Engineer: The target is IscA, an Fe-S cluster assembly iron-binding protein from Bacillota.

Target sequence: MIVITEKAINFLNKKGRREVIIEYPEYRASCECAFVQVPEIFAKKPKTEENYCKTVVDGVEVFLSKQVALPAENDVTIDLDSFLGIKSLTVSGFKSED

Starting minibinder: SNMLRKMAKYMRMVLVYLVEDEGIKKKKDVEKWLEKNRYKIYLDMLRKFGLSIKNKAFKILFDRFMKENLPSMLDYFEYLLQ

A model of the two together, with the target as the first chain:
């Protein structure tokens, strides 16, 4: 259902973090072309838990927003990516309305 | 749509970095950072997307993307500060 790669786990351990949030960012994009709203991941605790479903995956607390639907037919993957030599968490596997 | 989505995902990661690691708090400083690093971003996108620097169509698309989506990037930046 939700899987976390070893790279992502190691990154979180390095930061001393055990919590992630998966949610739709609440902002209004001024342009509707490429900057569409998709579920994103952040290495932080939620300010309040009432709008999240909590699950534990490989020792990581995953706070999934109640507004985010998990796909029935494939896994959601928490991974580590890089750009400009910088590491960043990513989430993928949400196929509808990317 | 695939290439535009890849560019948008890339820039969202950049904006997270600017807020979390560079500690940028003002839209003007985001704009200055993006202007200063525009060519580096372009080259890294070529590398990451497996494109040749000779791909003039991508250069045009990149320039348009960065110009047209700056307001949305600033909207996302403000969201990240909350």
């Amino acid at each position: 259902m939700i899987v976390i790669t070893e790279k992502a786990i190691n990154f979180l351990n390095k930061k001393g973090r055990r919590e992630v949030i998966i949610e739709y960012p609440e902002y209004r994009a001024s342009c509707e072309c490429a900057f569409v709203q998709v579920p994103e991941i952040f290495a932080k605790k939620p300010k309040t838990e009432e709008n999240y479903c909590k699950t534990v995956v490989d020792g990581v607390e995953v706070f999934l927003s109640k507004q985010v639907a998990l796909p029935a037919e494939n896994d959601v993957t928490i991974d580590l990516d890089s750009f400009l030599g910088i590491k960043s968490l990513t989430v993928s596997g949400f196929k509808s309305e990317d | 749509s695939n290439m535009l989505r890849k560019m948008a995902k890339y820039m969202r990661m950049v904006l997270v970095y600017l807020v979390e690691d560079e500690g940028i708090k003002k839209k003007k400083d985001v704009e200055k950072w993006l202007e200063k690093n525009r060519y580096k971003i372009y080259l890294d996108m070529l590398r990451k997307f497996g494109l040749s620097i000779k791909n003039k169509a991508f250069k045009i698309l990149f320039d348009r993307f960065m110009k047209e989506n700056l307001p949305s990037m600033l909207d996302y930046f403000e969201y990240l500060l909350q």

Analyst: All structures and binding outcomes here are computed predictions, not laboratory measurements.

Engineer: In binder helix 1, Ala8 rests against target Ala34 and Phe35, and Tyr17 against target Ile86. Estimate whether A8T/Y17Q improves, impairs, or maintains binding.

Analyst: It likely impairs binding severely, leaving no reliable placement. Both mutations add polarity at hydrophobic contacts, so either could be responsible.

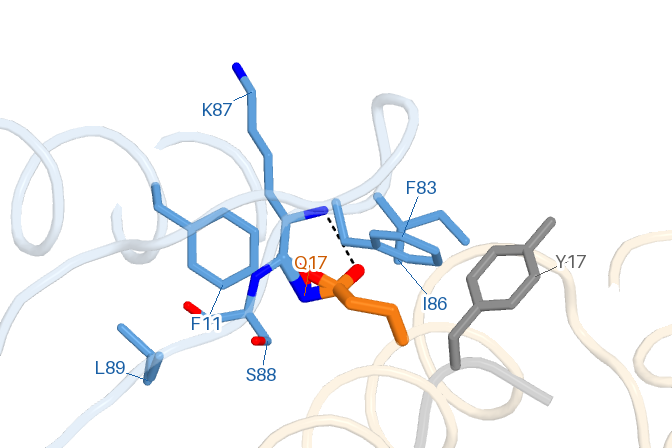
Y17Q near target Phe83 and Ile86, with the old side chain gray, the new one orange and target residues blue. Each close-up shows one of several predicted models, with close polar atoms joined by dashes; the description keeps to bonds found in a majority of the models.

Engineer: In binder helix 2, Lys40 grazes target Leu84, while Asp44 lies against that leucine and hydrogen-bonds to its backbone. Compared with the parent sequence, does K40T/D44F improve binding?

Analyst: No, predicted binding is on a par, so the parent stays. Binder Phe44 contacts target Phe83 and Leu84, perhaps trading the hydrogen bond for comparable packing.

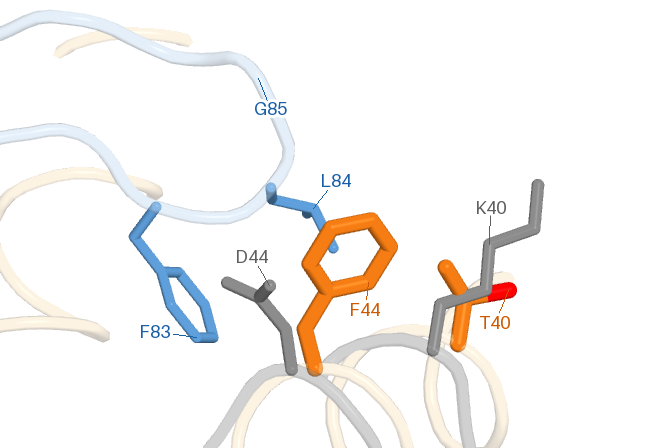
K40T/D44F beside target Phe83, Leu84 and Gly85.

Engineer: Binder Met13 touches target Phe83 and Ser88, and binder Tyr17 meets target Ile86. Up, down, or flat: how does M13E/Y17M affect binding?

Analyst: Sharply down in the prediction, with no settled pose. Placing an acid near target Asp81 may hurt, as may losing the aromatic ring.

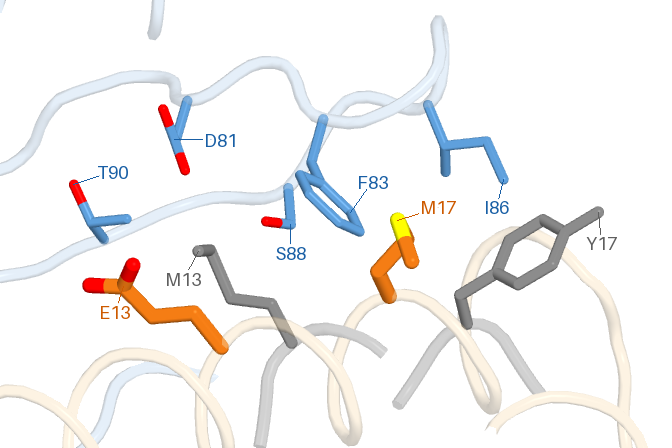
M13E/Y17M near target Asp81, Phe83 and Ile86.

Engineer: Binder Val16 only brushes target Phe42. Does V16N/Y17F, which also replaces the tyrosine against target Ile86, improve binding?

Analyst: No, it's predicted to be roughly neutral and isn't kept. Binder Phe17 touches target Ile86 and Phe83, suggesting that the ring can serve without its hydroxyl.

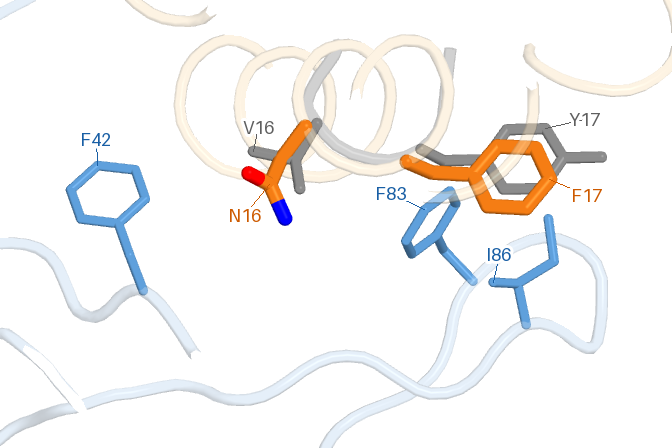
V16N/Y17F with target Phe42, Phe83 and Ile86.

Engineer: In helix 3, binder Tyr76 contacts target Pro25 and Tyr27 and hydrogen-bonds to target Glu40. Binder Ala8 sits against target Ala34 and Phe35. Predict the effect of A8I/Y76E on complex formation.

Analyst: It is predicted to be strongly disfavoured, and the placement becomes uncertain. Glutamate may repel target Glu40, while isoleucine may crowd the alanine's site.

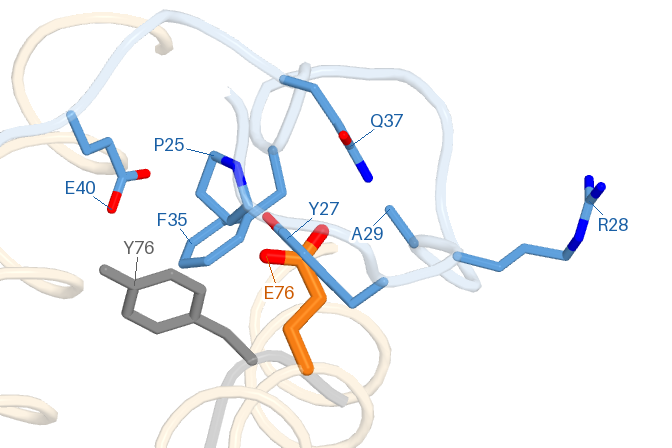
Y76E laid onto the parent's pose, near target Pro25, Tyr27 and Glu40.

Engineer: D44I/Y76T replaces the binder's hydrogen-bonding partners for target Leu84 and Glu40. In your view, does it make the binder stick better?

Analyst: No, predicted binding is worse, without a dependable pose. Since position 44 tolerates hydrophobic phenylalanine in another variant, losing binder Tyr76 seems the likelier cause.

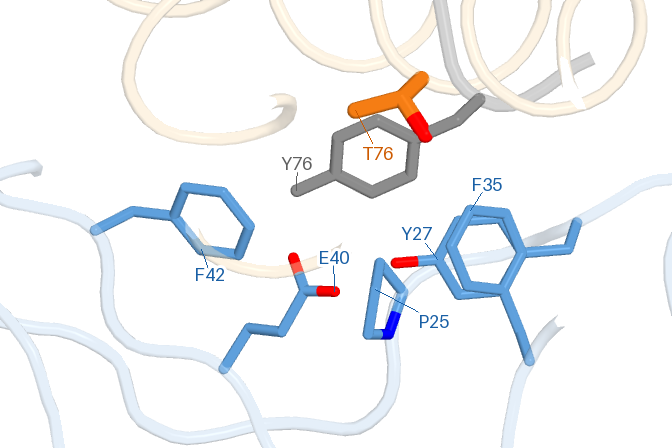
Y76T near target Pro25, Tyr27 and Glu40.

Engineer: Binder Arg12 touches target Phe35 and forms a salt bridge with target Glu40. Binder Phe65 covers target Ala34 and Phe35. Would R12L/F65I improve, impair, or maintain binding?

Analyst: It likely impairs binding, and no clear arrangement emerges. Leucine cannot pair with an acid, and isoleucine may cover this target loop less well.

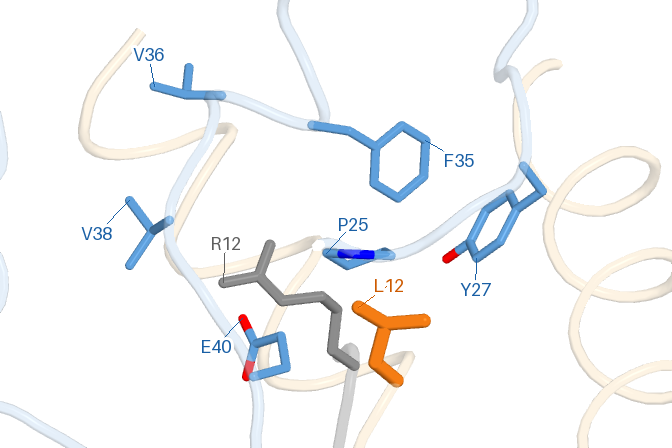
R12L near target Phe35 and Glu40.

Engineer: Binder Lys48 pairs with target Asp81 and hydrogen-bonds to the target's Ser82 backbone, while binder Tyr17 meets target Ile86. Does Y17I/K48T bind better than the parent sequence?

Analyst: No, predicted binding declines steeply, leaving the pose unresolved. Threonine lacks lysine's charge and reach, though the missing ring could also matter.

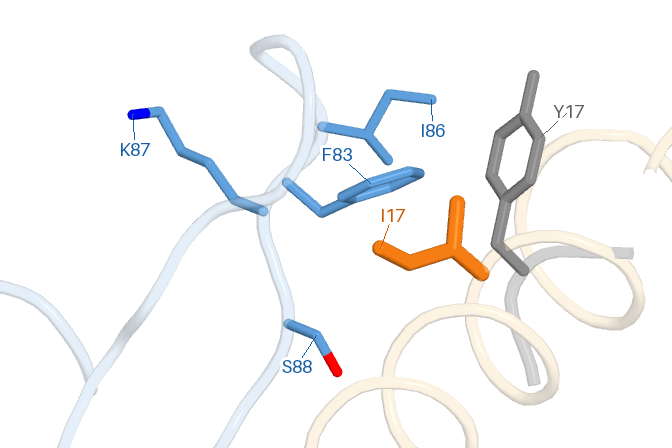
Y17I beside target Phe83 and Ile86.

Engineer: Y17L/K48I changes those same partners of target Ile86, Asp81 and Ser82. Is binding up, down, or flat?

Analyst: Far down, as modelled, again without a reliable pose. Aliphatic side chains apparently cannot replace the ring and the charge together.

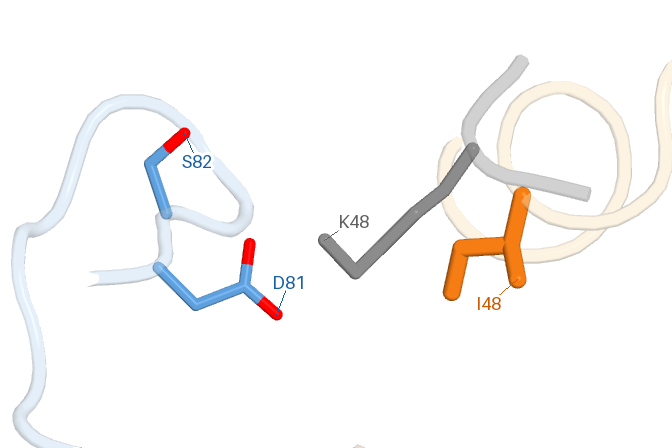
K48I laid onto the parent's pose, beside target Asp81 and Ser82.

Engineer: Binder Met13 lies against target Phe83 and Ser88, and binder Asp44 bonds to the target's Leu84 backbone. Does M13N/D44M improve binding?

Analyst: No, it makes predicted binding much worse, with no convincing placement. Asparagine may be too short and polar to cover that surface, and methionine probably forfeits the hydrogen bond.

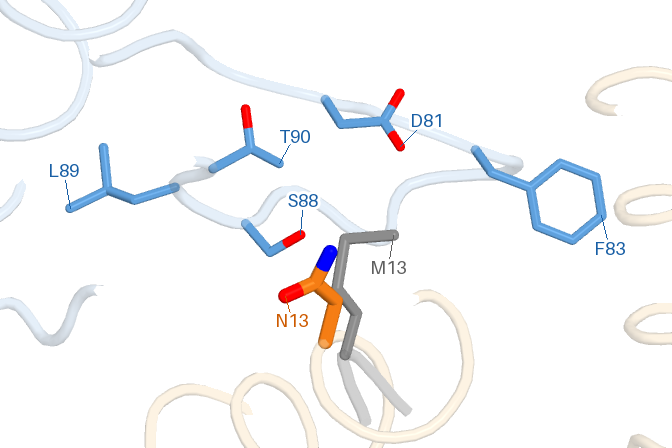
M13N near target Asp81, Phe83 and Ser88.

Engineer: M13Y/D44E alters the same contacts with target Phe83, Ser88 and Leu84. What do you predict for complex formation?

Analyst: It is predicted to be strongly favoured, and this variant becomes the parent sequence. Binder Tyr13 hydrogen-bonds to target Asp81 and lies across target Ser88 and Thr90. Binder Glu44 keeps the backbone bond and reaches target Phe83, as do binder Ile41 and Met45. Binder Lys9 also gains a salt bridge to target Asp81. Fuller coverage of this region probably helps, though neither mutation can take sole credit.

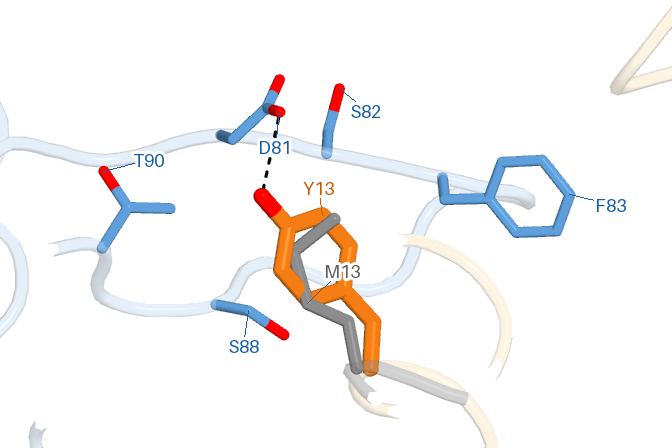
M13Y with target Asp81, Ser88 and Thr90.

Engineer: Binder Lys9 now has that bridge to target Asp81, while binder Val16 has no consistent contact. Would you expect K9E/V16K to stick better?

Analyst: Yes, predicted binding improves, making this the new parent sequence. Binder Lys16 forms a salt bridge with target Glu40, hydrogen-bonds to the target's Ile41 backbone and touches target Phe42. These gains plausibly outweigh placing binder Glu9 near the like-charged target Asp81.

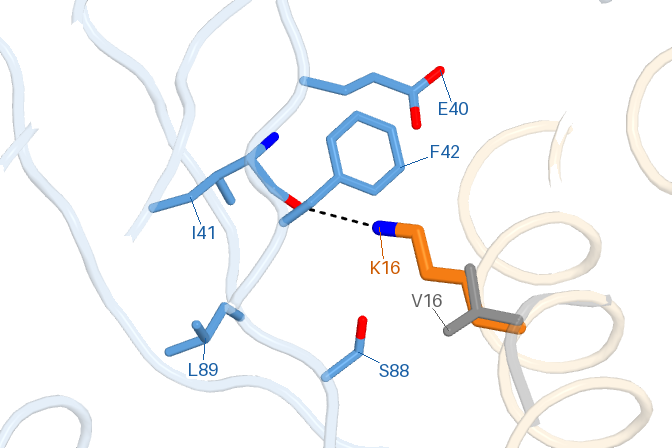
V16K beside target Glu40, Ile41 and Phe42.

Engineer: Binder Tyr13 bonds to target Asp81 and covers target Ser82, Phe83, Ser88 and Thr90. Binder Asp75 hydrogen-bonds to target Ser30 and touches target Tyr27 and Arg28. Does Y13R/D75H improve on the parent sequence?

Analyst: No, predicted binding declines. Binder Arg13 forms a salt bridge with target Asp81 but covers less surface, while binder His75 merely grazes target Arg28. The new charge pair seemingly cannot repay the lost packing and hydrogen bonds.

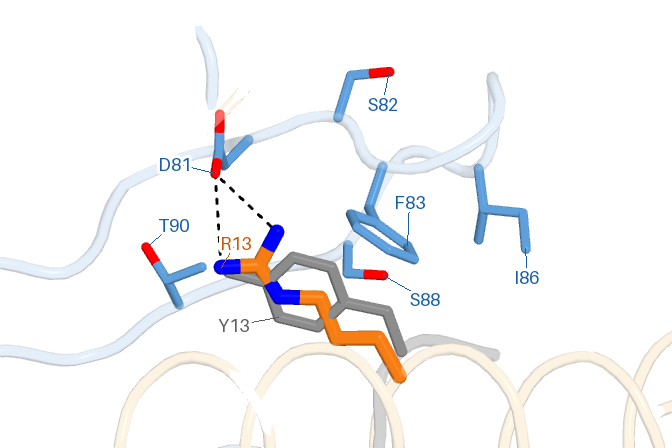
Y13R near target Asp81, Phe83 and Ser88.

Engineer: Binder Tyr79 rests on target Pro25, Glu26, Tyr27 and Phe42, and binder Ala8 on target Ala34 and Phe35. Up, down, or flat for A8I/Y79H?

Analyst: Predicted binding goes far down, with no trustworthy pose. Histidine may fill the tyrosine's space poorly, or isoleucine may be too bulky at position 8.

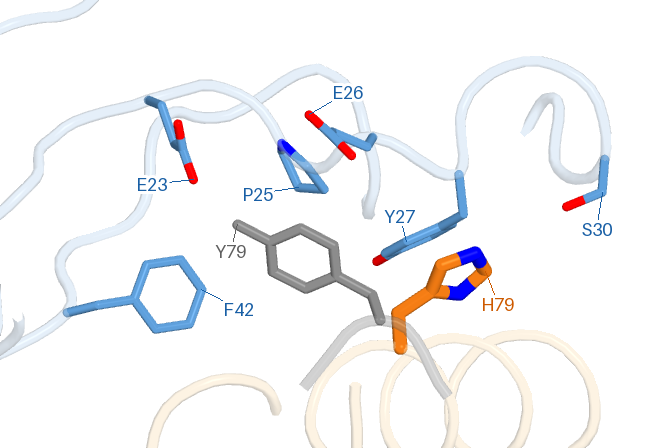
Y79H near target Pro25, Glu26, Tyr27 and Phe42.

Engineer: Binder Pro71 skims target Ser30, while binder Tyr76 touches target Tyr27 and bonds to target Glu40. Does P71K/Y76E improve binding?

Analyst: No, computed binding is much worse, and the placement is unclear. Both variants containing Y76E fall sharply, consistent with lost ring packing and repulsion from target Glu40, although neither isolates it.

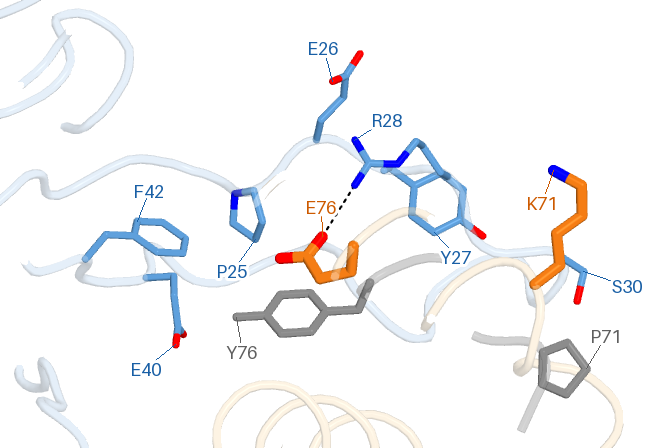
P71K/Y76E near target Tyr27, Ser30 and Glu40.

Engineer: Binder Glu9 sits near target Asp81, and binder Arg12 engages target Phe35 and Glu40. Predict how E9D/R12K affects complex formation.

Analyst: It is predicted to be strongly disfavoured. Binder Asp9 has no stable contact, yet binder Lys12 keeps the packing and salt bridge. Elsewhere, some contacts with target Phe42, Phe83 and Leu84 disappear while others form. The contacts don't readily explain so large a drop.

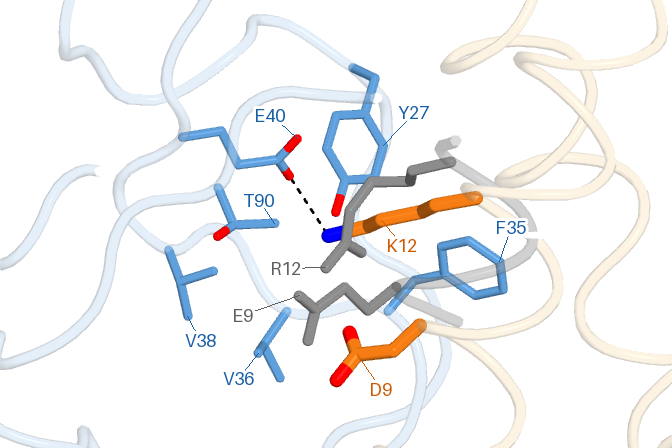
E9D/R12K near target Phe35, Glu40 and Thr90.

Engineer: Which design comes out best overall?

Analyst: The one carrying K9E/M13Y/V16K/D44E, which has a confidently modelled interface and far better predicted binding than the start.

Final sequence: SNMLRKMAEYMRYVLKYLVEDEGIKKKKDVEKWLEKNRYKIYLEMLRKFGLSIKNKAFKILFDRFMKENLPSMLDYFEYLLQ

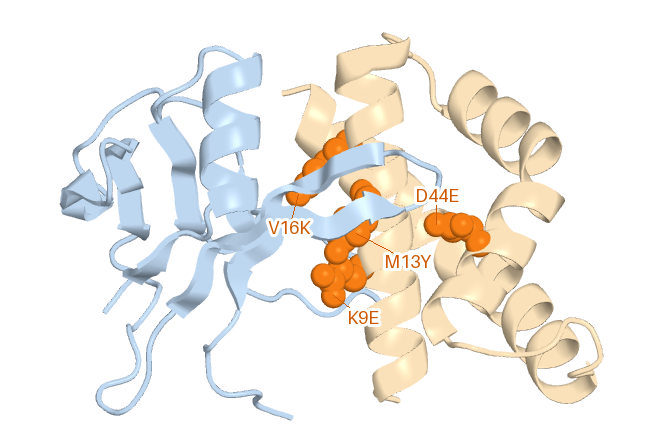
The final complex, with the target pale blue, the binder pale orange and the mutated side chains as orange spheres.

Engineer: What does this target want from a binder?

Analyst: The predictions favour aromatic packing supported by polar contacts, though paired mutations leave individual roles inferred.

Around target Asp81 and Phe83, they favour binder Tyr13 with Glu44, combining surface coverage with hydrogen bonds. They also favour keeping the binder's positive Lys48, and a tyrosine or phenylalanine at 17 against target Ile86.

Around target Glu40, they favour the binder's positive Arg12 and Lys16 and its hydrogen-bonding Tyr76. Along the target loop from Pro25 to Phe35, they favour keeping the binder's small Ala8, aromatic Phe65 and Tyr79, and hydrogen-bonding Asp75.

They argue against an acid at binder position 76, asparagine or glutamate at 13, and losing the ring at 17. Even swaps that preserve charge, as in E9D/R12K, can carry a large predicted cost.